Variants of a minibinder against protein-L-isoaspartate O-methyltransferase

The target is protein-L-isoaspartate O-methyltransferase from Mesangiospermae.

Target sequence: MVAAFLRHLTNSLSSIRITGNSLFSFMEGYCSRGGTDKNKALVAQLKRYGVIRSKKVAEVMETIDRGLFVPVGNPAYIDSPMQIGFNATISAPHMHAACLELLEDNLQPGMRVLDVGSGTGYLTACFALMVGTQGHAVGVEHIPELVTTSISNIQKSPTAPFMENGSLSIHVCGTSLKILSMGFFLH

Starting binder: MLKFVKIKSDTKEMDDNFGNPKKVIELVDELIRENPEKFSDLSPEQPEQIRIVIIIFKPDGVVLFLR

Co-folded model of the target and the binder:
């Protein structure tokens, strides 16, 4: 019975005809093994090029597998921005690294951070690791479909427990910072 | 270009409302309006809006990361 069940499961998987990396990336994301290796290699590359200089930034980016936040079928582990649908983009890994490096001194344990335009949720999840469970990382996004996707992405990541305890959350919010968009061209 | 602005302020009301991002954004907008000199470095030659994308809340103020 067990052998027959395993054979049936194997036959079901083999009937899914997927060419290229899409099924492989899905299977690796589901198992969280092969994608982790490629993500670590990407971080090592950013370290070699001097983009990542902080041990903490390296650890955070190694922990948050970029492949979980890039749509299936895209080369998630190259240092390039990617389209994520809804006319939105996930930033390149070097931009994420530069942001975390710049903000590290201000993203200490217990701090509170609001990420406006959270998109895929990648950077917000990184912030949650930086500020820890005693802090709060909140993302806001005006596209409801991106909020749903970002929550799903985070729930597959090591930061899922941060959503459970409330230290990481993503919200639909259509409100922009009105004064910044209107107020800087005085005279 | 990435810019970094610090504004000293009592953040208690923002902390009390942190579960309501809309209210927090409104409070940050008011804080920015009250501190226009912190943004005087910005060129009028960049007509598109400066967008604050990351706001870090400390007991003695906020740090704004501008895109």
């Amino acid at each position: 019975m067990v052998a027959a069940f395993l054979r049936h499961l194997t036959n079901s998987l083999s009937s899914i005809r997927i060419t290229g990396n899409s099924l492989f990336s899905f299977m690796e994301g589901y198992c969280s093994r092969g994608g982790t290796d490629k993500n670590k290699a990407l971080v090592a590359q950013l370290k070699r090029y001097g983009v990542i200089r902080s041990k903490k930034v390296a650890e955070v980016m190694e922990t948050i597998d970029r492949g979980l936040f890039v749509p299936v079928g895209n080369p998630a582990y190259i240092d390039s921005p990617m389209q994520i649908g809804f006319n939105a983009t996930i930033s390149a890994p070097h931009m994420h690294a530069a942001c975390l490096e710049l903000l590290e001194d201000n993203l200490q344990p217990g701090m509170r951070v609001l990420d406006v335009g959270s998109g895929t949720g990648y950077l917000t999840a990184c912030f949650a690791l930086m500020v820890g469970t005693q802090g709060h990382a909140v993302g806001v996004e005006h596209i409801p479909e991106l909020v749903t996707t970002s929550i799903s992405n985070i729930q597959k990541s090591p930061t899922a427990p941060f959503m459970e305890n409330g230290s990481l959350s993503i919200h639909v919010c259509g409100t922009s910072l009105k004064i910044l968009s209107m107020g800087f061209f005085l005279h | 270009m990435l810019k970094f602005v610090k504004i000293k302020s009592d953040t208690k009301e923002m902390d009390d409302n942190f579960g309501n991002p809309k209210k927090v954004i409104e409070l940050v907008d008011e804080l920015i309006r009250e501190n226009p000199e912190k943004f005087s470095d910005l060129s009028p030659e960049q007509p598109e809006q400066i967008r604050i994308v990351i706001i870090i809340f400390k007991p003695d103020g906020v740090v704004l990361f501008l895109r």

Nothing here has been measured: all structures and effects on binding are a model's predictions.

When I52Q is applied to the starting binder, our first reference, predicted binding strengthens greatly. In the binder's second strand, isoleucine rests against target L177 and L180, whereas glutamine hydrogen bonds to target D115. Binder V53 and L66 take over the contacts with those leucines, and binder V24 meets target L114. The gain may therefore reflect a better seating of the binder as well as the new bond. This design becomes the reference.

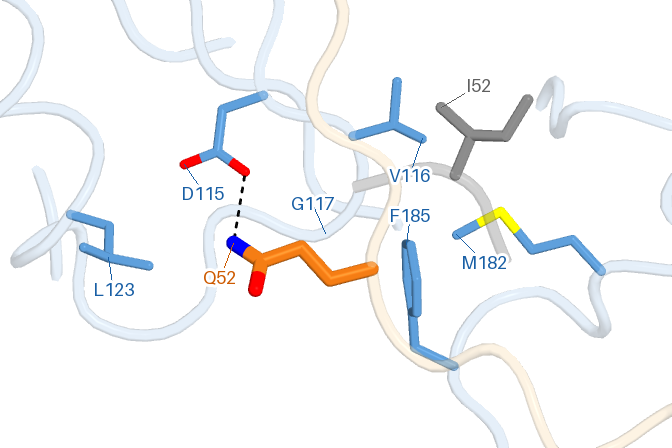
I52Q, with the old binder laid onto the new pose, shows the old side chain in gray, the new in orange and target residues including D115, V116 and G117 in blue. Throughout, dashed lines are the polar contacts of just the one model drawn; some don't hold up in repeat predictions, and the text doesn't count them.

I56Q is worth a look because it is predicted to impair binding severely. Also in the second strand, binder I56 nestles among target L103, N106, L107 and V113. With glutamine, the binder adopts a different pose and this residue lies against target L177. A polar amide probably suits the original, mostly hydrophobic patch poorly. The reference keeps I56.

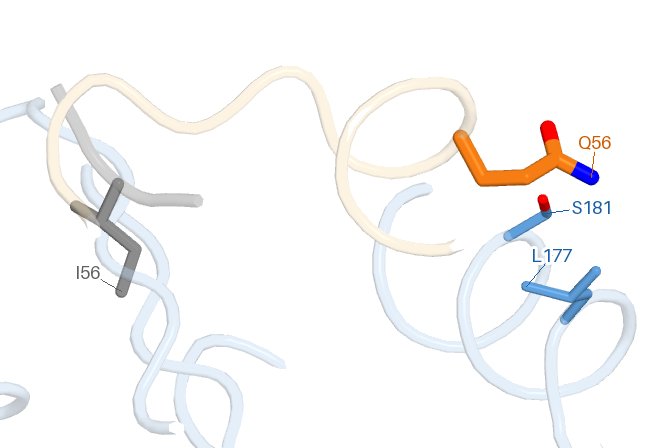
I56Q is shown with target L177 and S181, the old binder laid onto the new pose.

By the model's reckoning, the V53E design is a far weaker binder than the reference. Binder V53 pairs its backbone with target V116 and sets its side chain against target L177 and M182. The glutamate design cannot be placed reliably, so its contacts are unknown, but a charge among these nonpolar neighbors is plausibly costly. Valine stays.

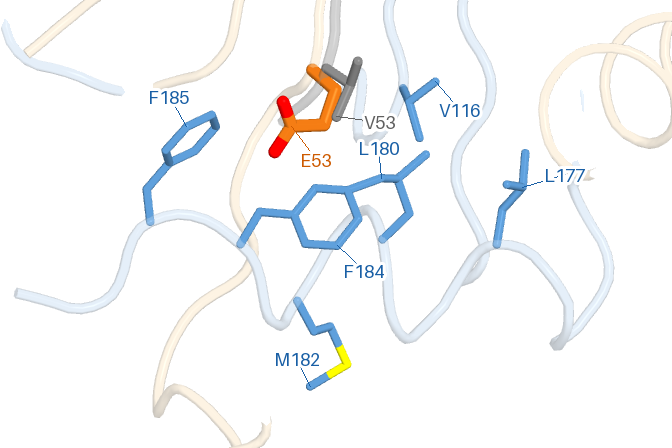
V53E is shown with target residues including V116, L177 and M182.

For R51K, the computed effect on binding is neutral. Arginine at this second-strand position only grazes target V116, G117 and M182, and lysine does likewise while also brushing target F184. Exchanging one long, positive side chain for another seems to matter little where contact is so light. The reference is unchanged.

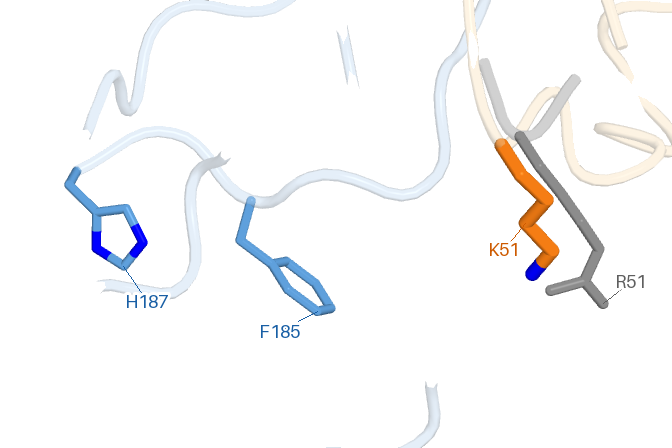
R51K is shown with target F185 and H187.

Together, D15Y, I56N and K58H appear highly detrimental to predicted binding. The edits remove the first-helix charge that pairs with target R112, put an amide in place of hydrophobic binder I56, and replace the lysine that hydrogen bonds to target N106. No dependable pose emerges. I56N is a suspect because it resembles I56Q, but this design cannot apportion the blame. None of the edits is kept.

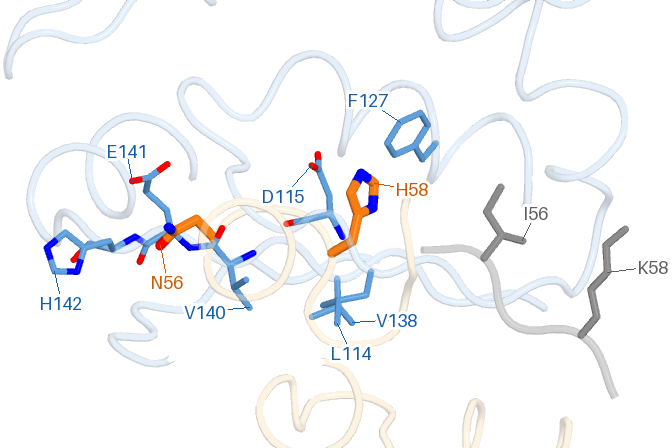
I56N and K58H, with the variant laid onto the earlier pose, are shown with target residues including L114, D115 and F127.

Predicted affinity after F18V stands below that of the reference. From a binder loop, phenylalanine spans target R112, V113, H136 and V138, of which valine reaches only R112 and H136. Other contacts shift too, with binder I56 losing target L103. The broad ring likely covers this stretch of sheet in a way a small side chain cannot, and F18 remains.

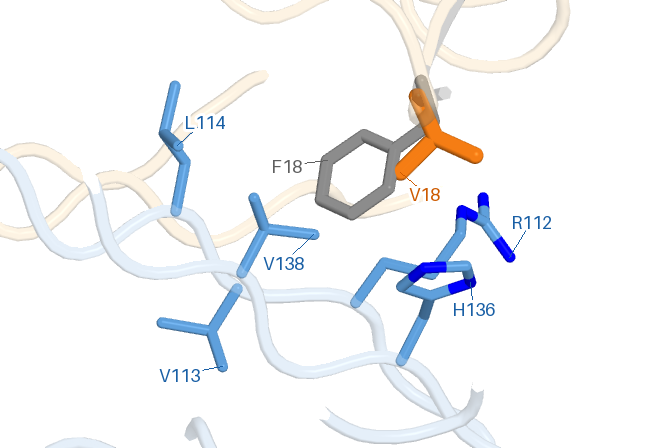
F18V is shown with target R112, V113, L114, H136 and V138.

When F57Y is applied, binding is expected to weaken. In the second strand, binder F57 pairs its backbone with target R112 and lies against both R112 and L114 of the target. Tyrosine still touches R112 but loses the backbone bond and the leucine contact. Its added hydroxyl may be hard to accommodate, nudging the strand out of alignment. The reference retains phenylalanine.

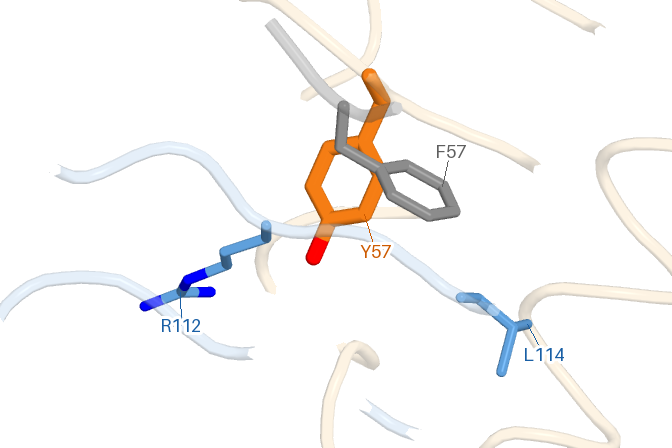
F57Y is shown with target R112 and L114.

Q52M deserves a look because it hardly moves predicted binding. Methionine gives up the hydrogen bond to target D115 and settles against target C99 and L123, while binder R67 gains target M95 and binder V24 loses target L114. The bond thus seems replaceable. Since methionine is nonpolar too, the original isoleucine's drawback may be its branching close to the backbone. Q52 stays.

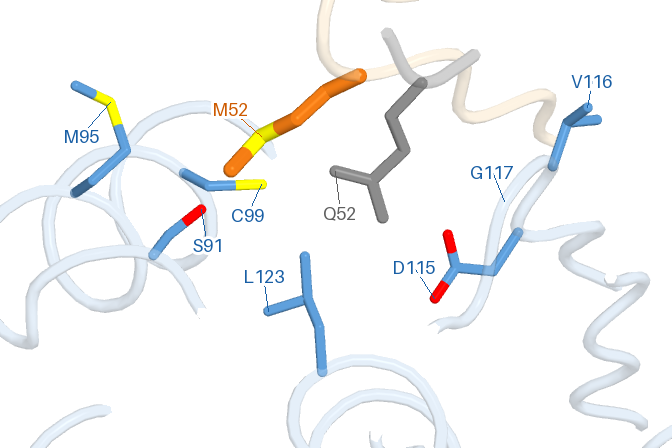
Q52M is shown with target residues including C99, D115 and L123.

The model rates the F65L design a stronger binder than the reference. In the third strand, phenylalanine contacts C99, L102 and L103 on a target helix. Leucine keeps C99 and L103, and binder L2 picks up target L102. Some contacts elsewhere disappear, including that of binder F18 with target V113, so the contacts alone do not explain the gain. Perhaps the smaller side chain fits the helix more comfortably. F65L is carried forward.

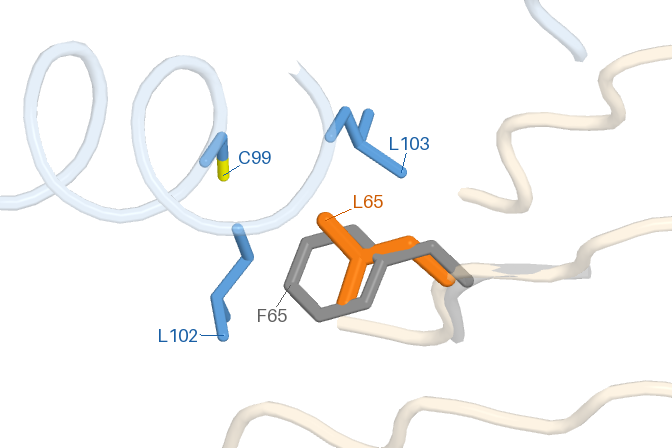
F65L is shown with target C99, L102 and L103.

For F4L, D29A and P47I combined, the computed effect on binding is favorable. In the binder's first strand, F4 presses on target L103, whereas leucine only skims target L102 and L103. In its second helix, D29 touches target L177 and K178 and hydrogen bonds to the latter's backbone, while alanine makes no lasting contact. In its third helix, isoleucine reaches target F185, where proline had no consistent partner. That new hydrophobic contact is an appealing explanation, but no edit is tested alone. All three enter the reference.

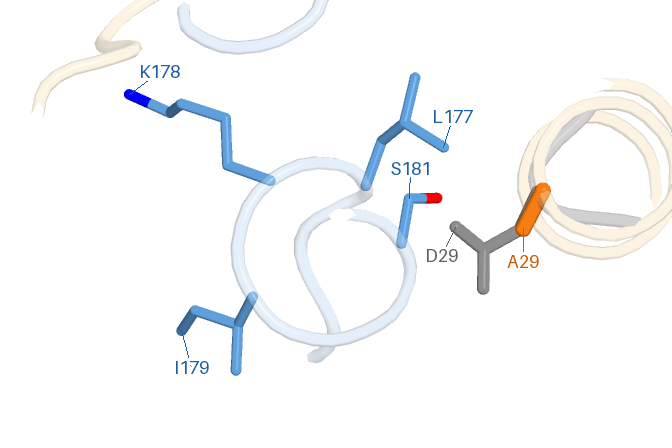
D29A is shown with target L177, K178, I179 and S181.

As a set, D15Y, Q52N and I56M appear inconsequential for predicted binding. Tyrosine trades the salt bridge with target R112 for packing and preserves the backbone hydrogen bond. Asparagine still bonds to target D115 and adds bonds to the backbone of target V116 and G117. Methionine occupies the same patch as binder I56, suggesting that another hydrophobic side chain can serve there. Gains and losses could be cancelling, however. The reference stays as it is.

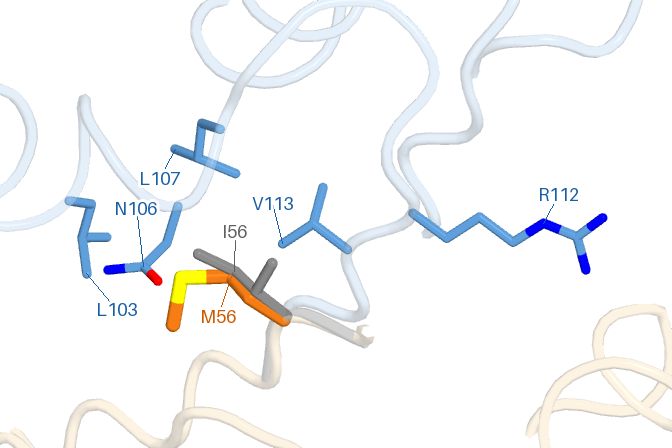
I56M is shown with target L103, N106, L107, R112 and V113.

Modelled affinity after Q52K stands about level with that of the reference. Lysine replaces glutamine's hydrogen bond to target D115 with a salt bridge, bonds to the backbone of target G117 and leans on target L123. The cost of drawing a charge out of water may offset these interactions. Glutamine is retained.

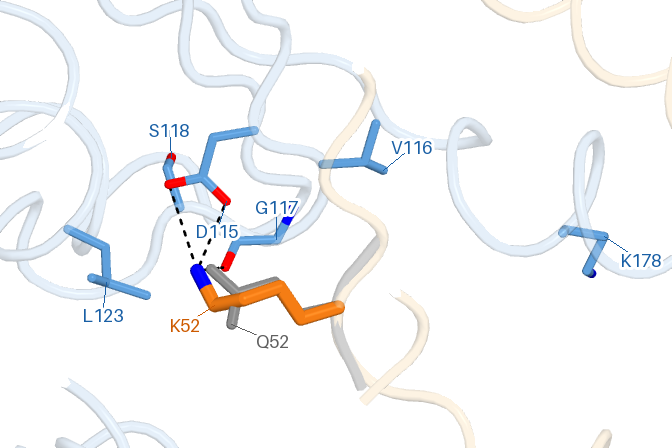
Q52K is shown with target residues including D115, G117 and L123.

When A29I is applied, binding is expected to remain much the same. Unlike alanine, isoleucine extends from the second helix to target K178, I179 and F185, and binder K22 and I25 now meet target T175. The added contacts bring no clear benefit, perhaps because this surface contributes little. Alanine stays.

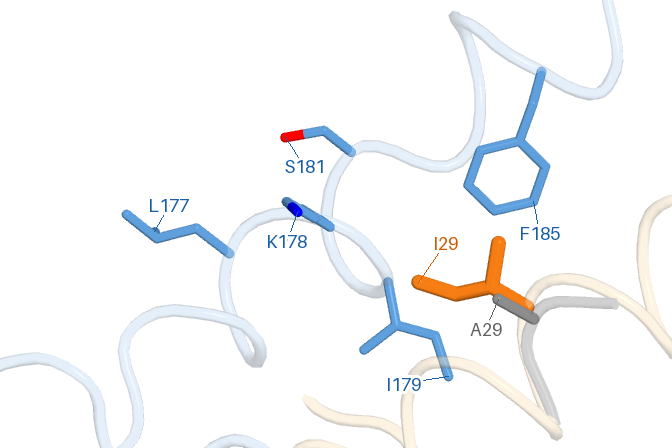
A29I is shown with target residues including K178, I179 and F185.

V53F merits a look because it leaves predicted binding essentially unchanged. The backbone bond to target V116 persists, and the ring adds contact with target L177, L180 and F184. Set beside V53E, this suggests that the site accepts extra nonpolar bulk far more readily than a negative charge, though without rewarding it. The edit is not kept.

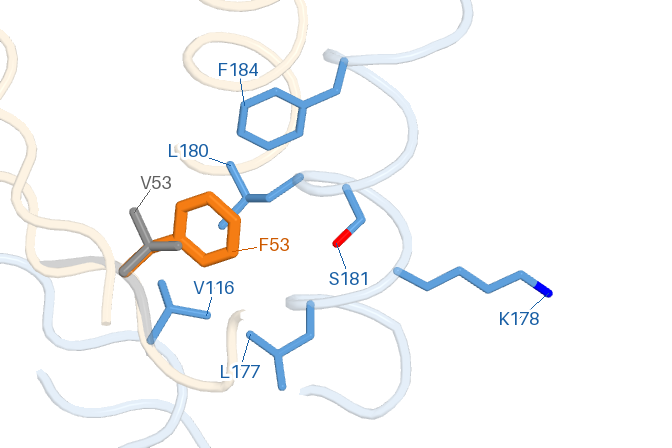
V53F is shown with target residues including V116, L177, L180 and F184.

By the model's estimate, the design with R33E, V53I and I56T binds far more weakly than the reference. Beforehand, binder R33 in the second helix has no stable target contact, binder V53 pairs with target V116, and binder I56 fills the patch around target L103 and L107. Afterward, the pose is too uncertain to read. A smaller, more polar residue at position 56 would fit the earlier losses, but the other edits may contribute. None is adopted.

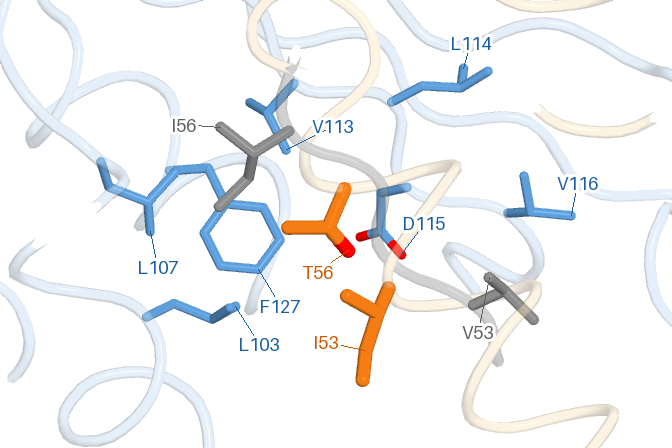
V53I and I56T, with the variant laid onto the earlier pose, are shown with target residues including L103, L107, V113 and V116.

The best design overall carries F4L, D29A, P47I, I52Q and F65L. It has a confidently modelled interface and is predicted to bind far better than the start.

Final binder: MLKLVKIKSDTKEMDDNFGNPKKVIELVAELIRENPEKFSDLSPEQIEQIRQVIIIFKPDGVVLLLR

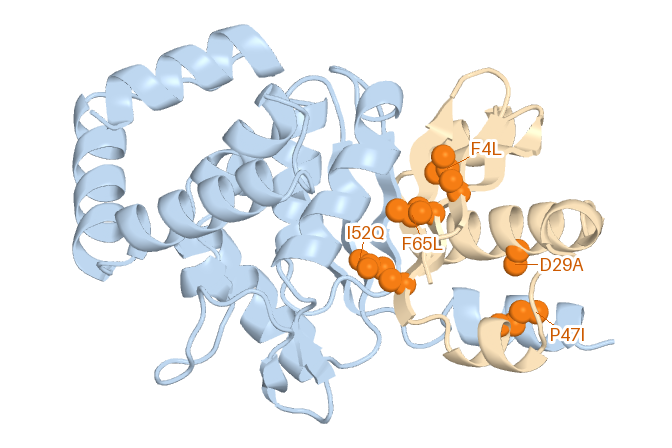
The whole final complex shows the target in pale blue, the binder in pale orange and the side chains that differ from the start as orange spheres.

The predictions favor a binder that extends the target's sheet, with the backbones of binder V53, I55 and F57 paired to target V116, L114 and R112. Along that strand, they favor a hydrophobic residue at 56 facing target L103, L107 and V113, phenylalanine at 57, and a nonpolar residue such as valine or phenylalanine at 53. Binder position 52, near target D115 and L123, accepts glutamine, methionine or lysine, and asparagine in combination, none of which branches at the first side-chain carbon.

Around the strand, the predictions prefer phenylalanine over valine at binder position 18, against target R112, H136 and V138, and leucine over phenylalanine at 65, against target C99 and L103. Binder L4, A29 and I47 are supported only as a group. The choices to avoid in the binder are isoleucine at 52, glutamate at 53, polar side chains at 56 and tyrosine at 57, while extra bulk at 29 or 53 adds contacts without improving predicted binding.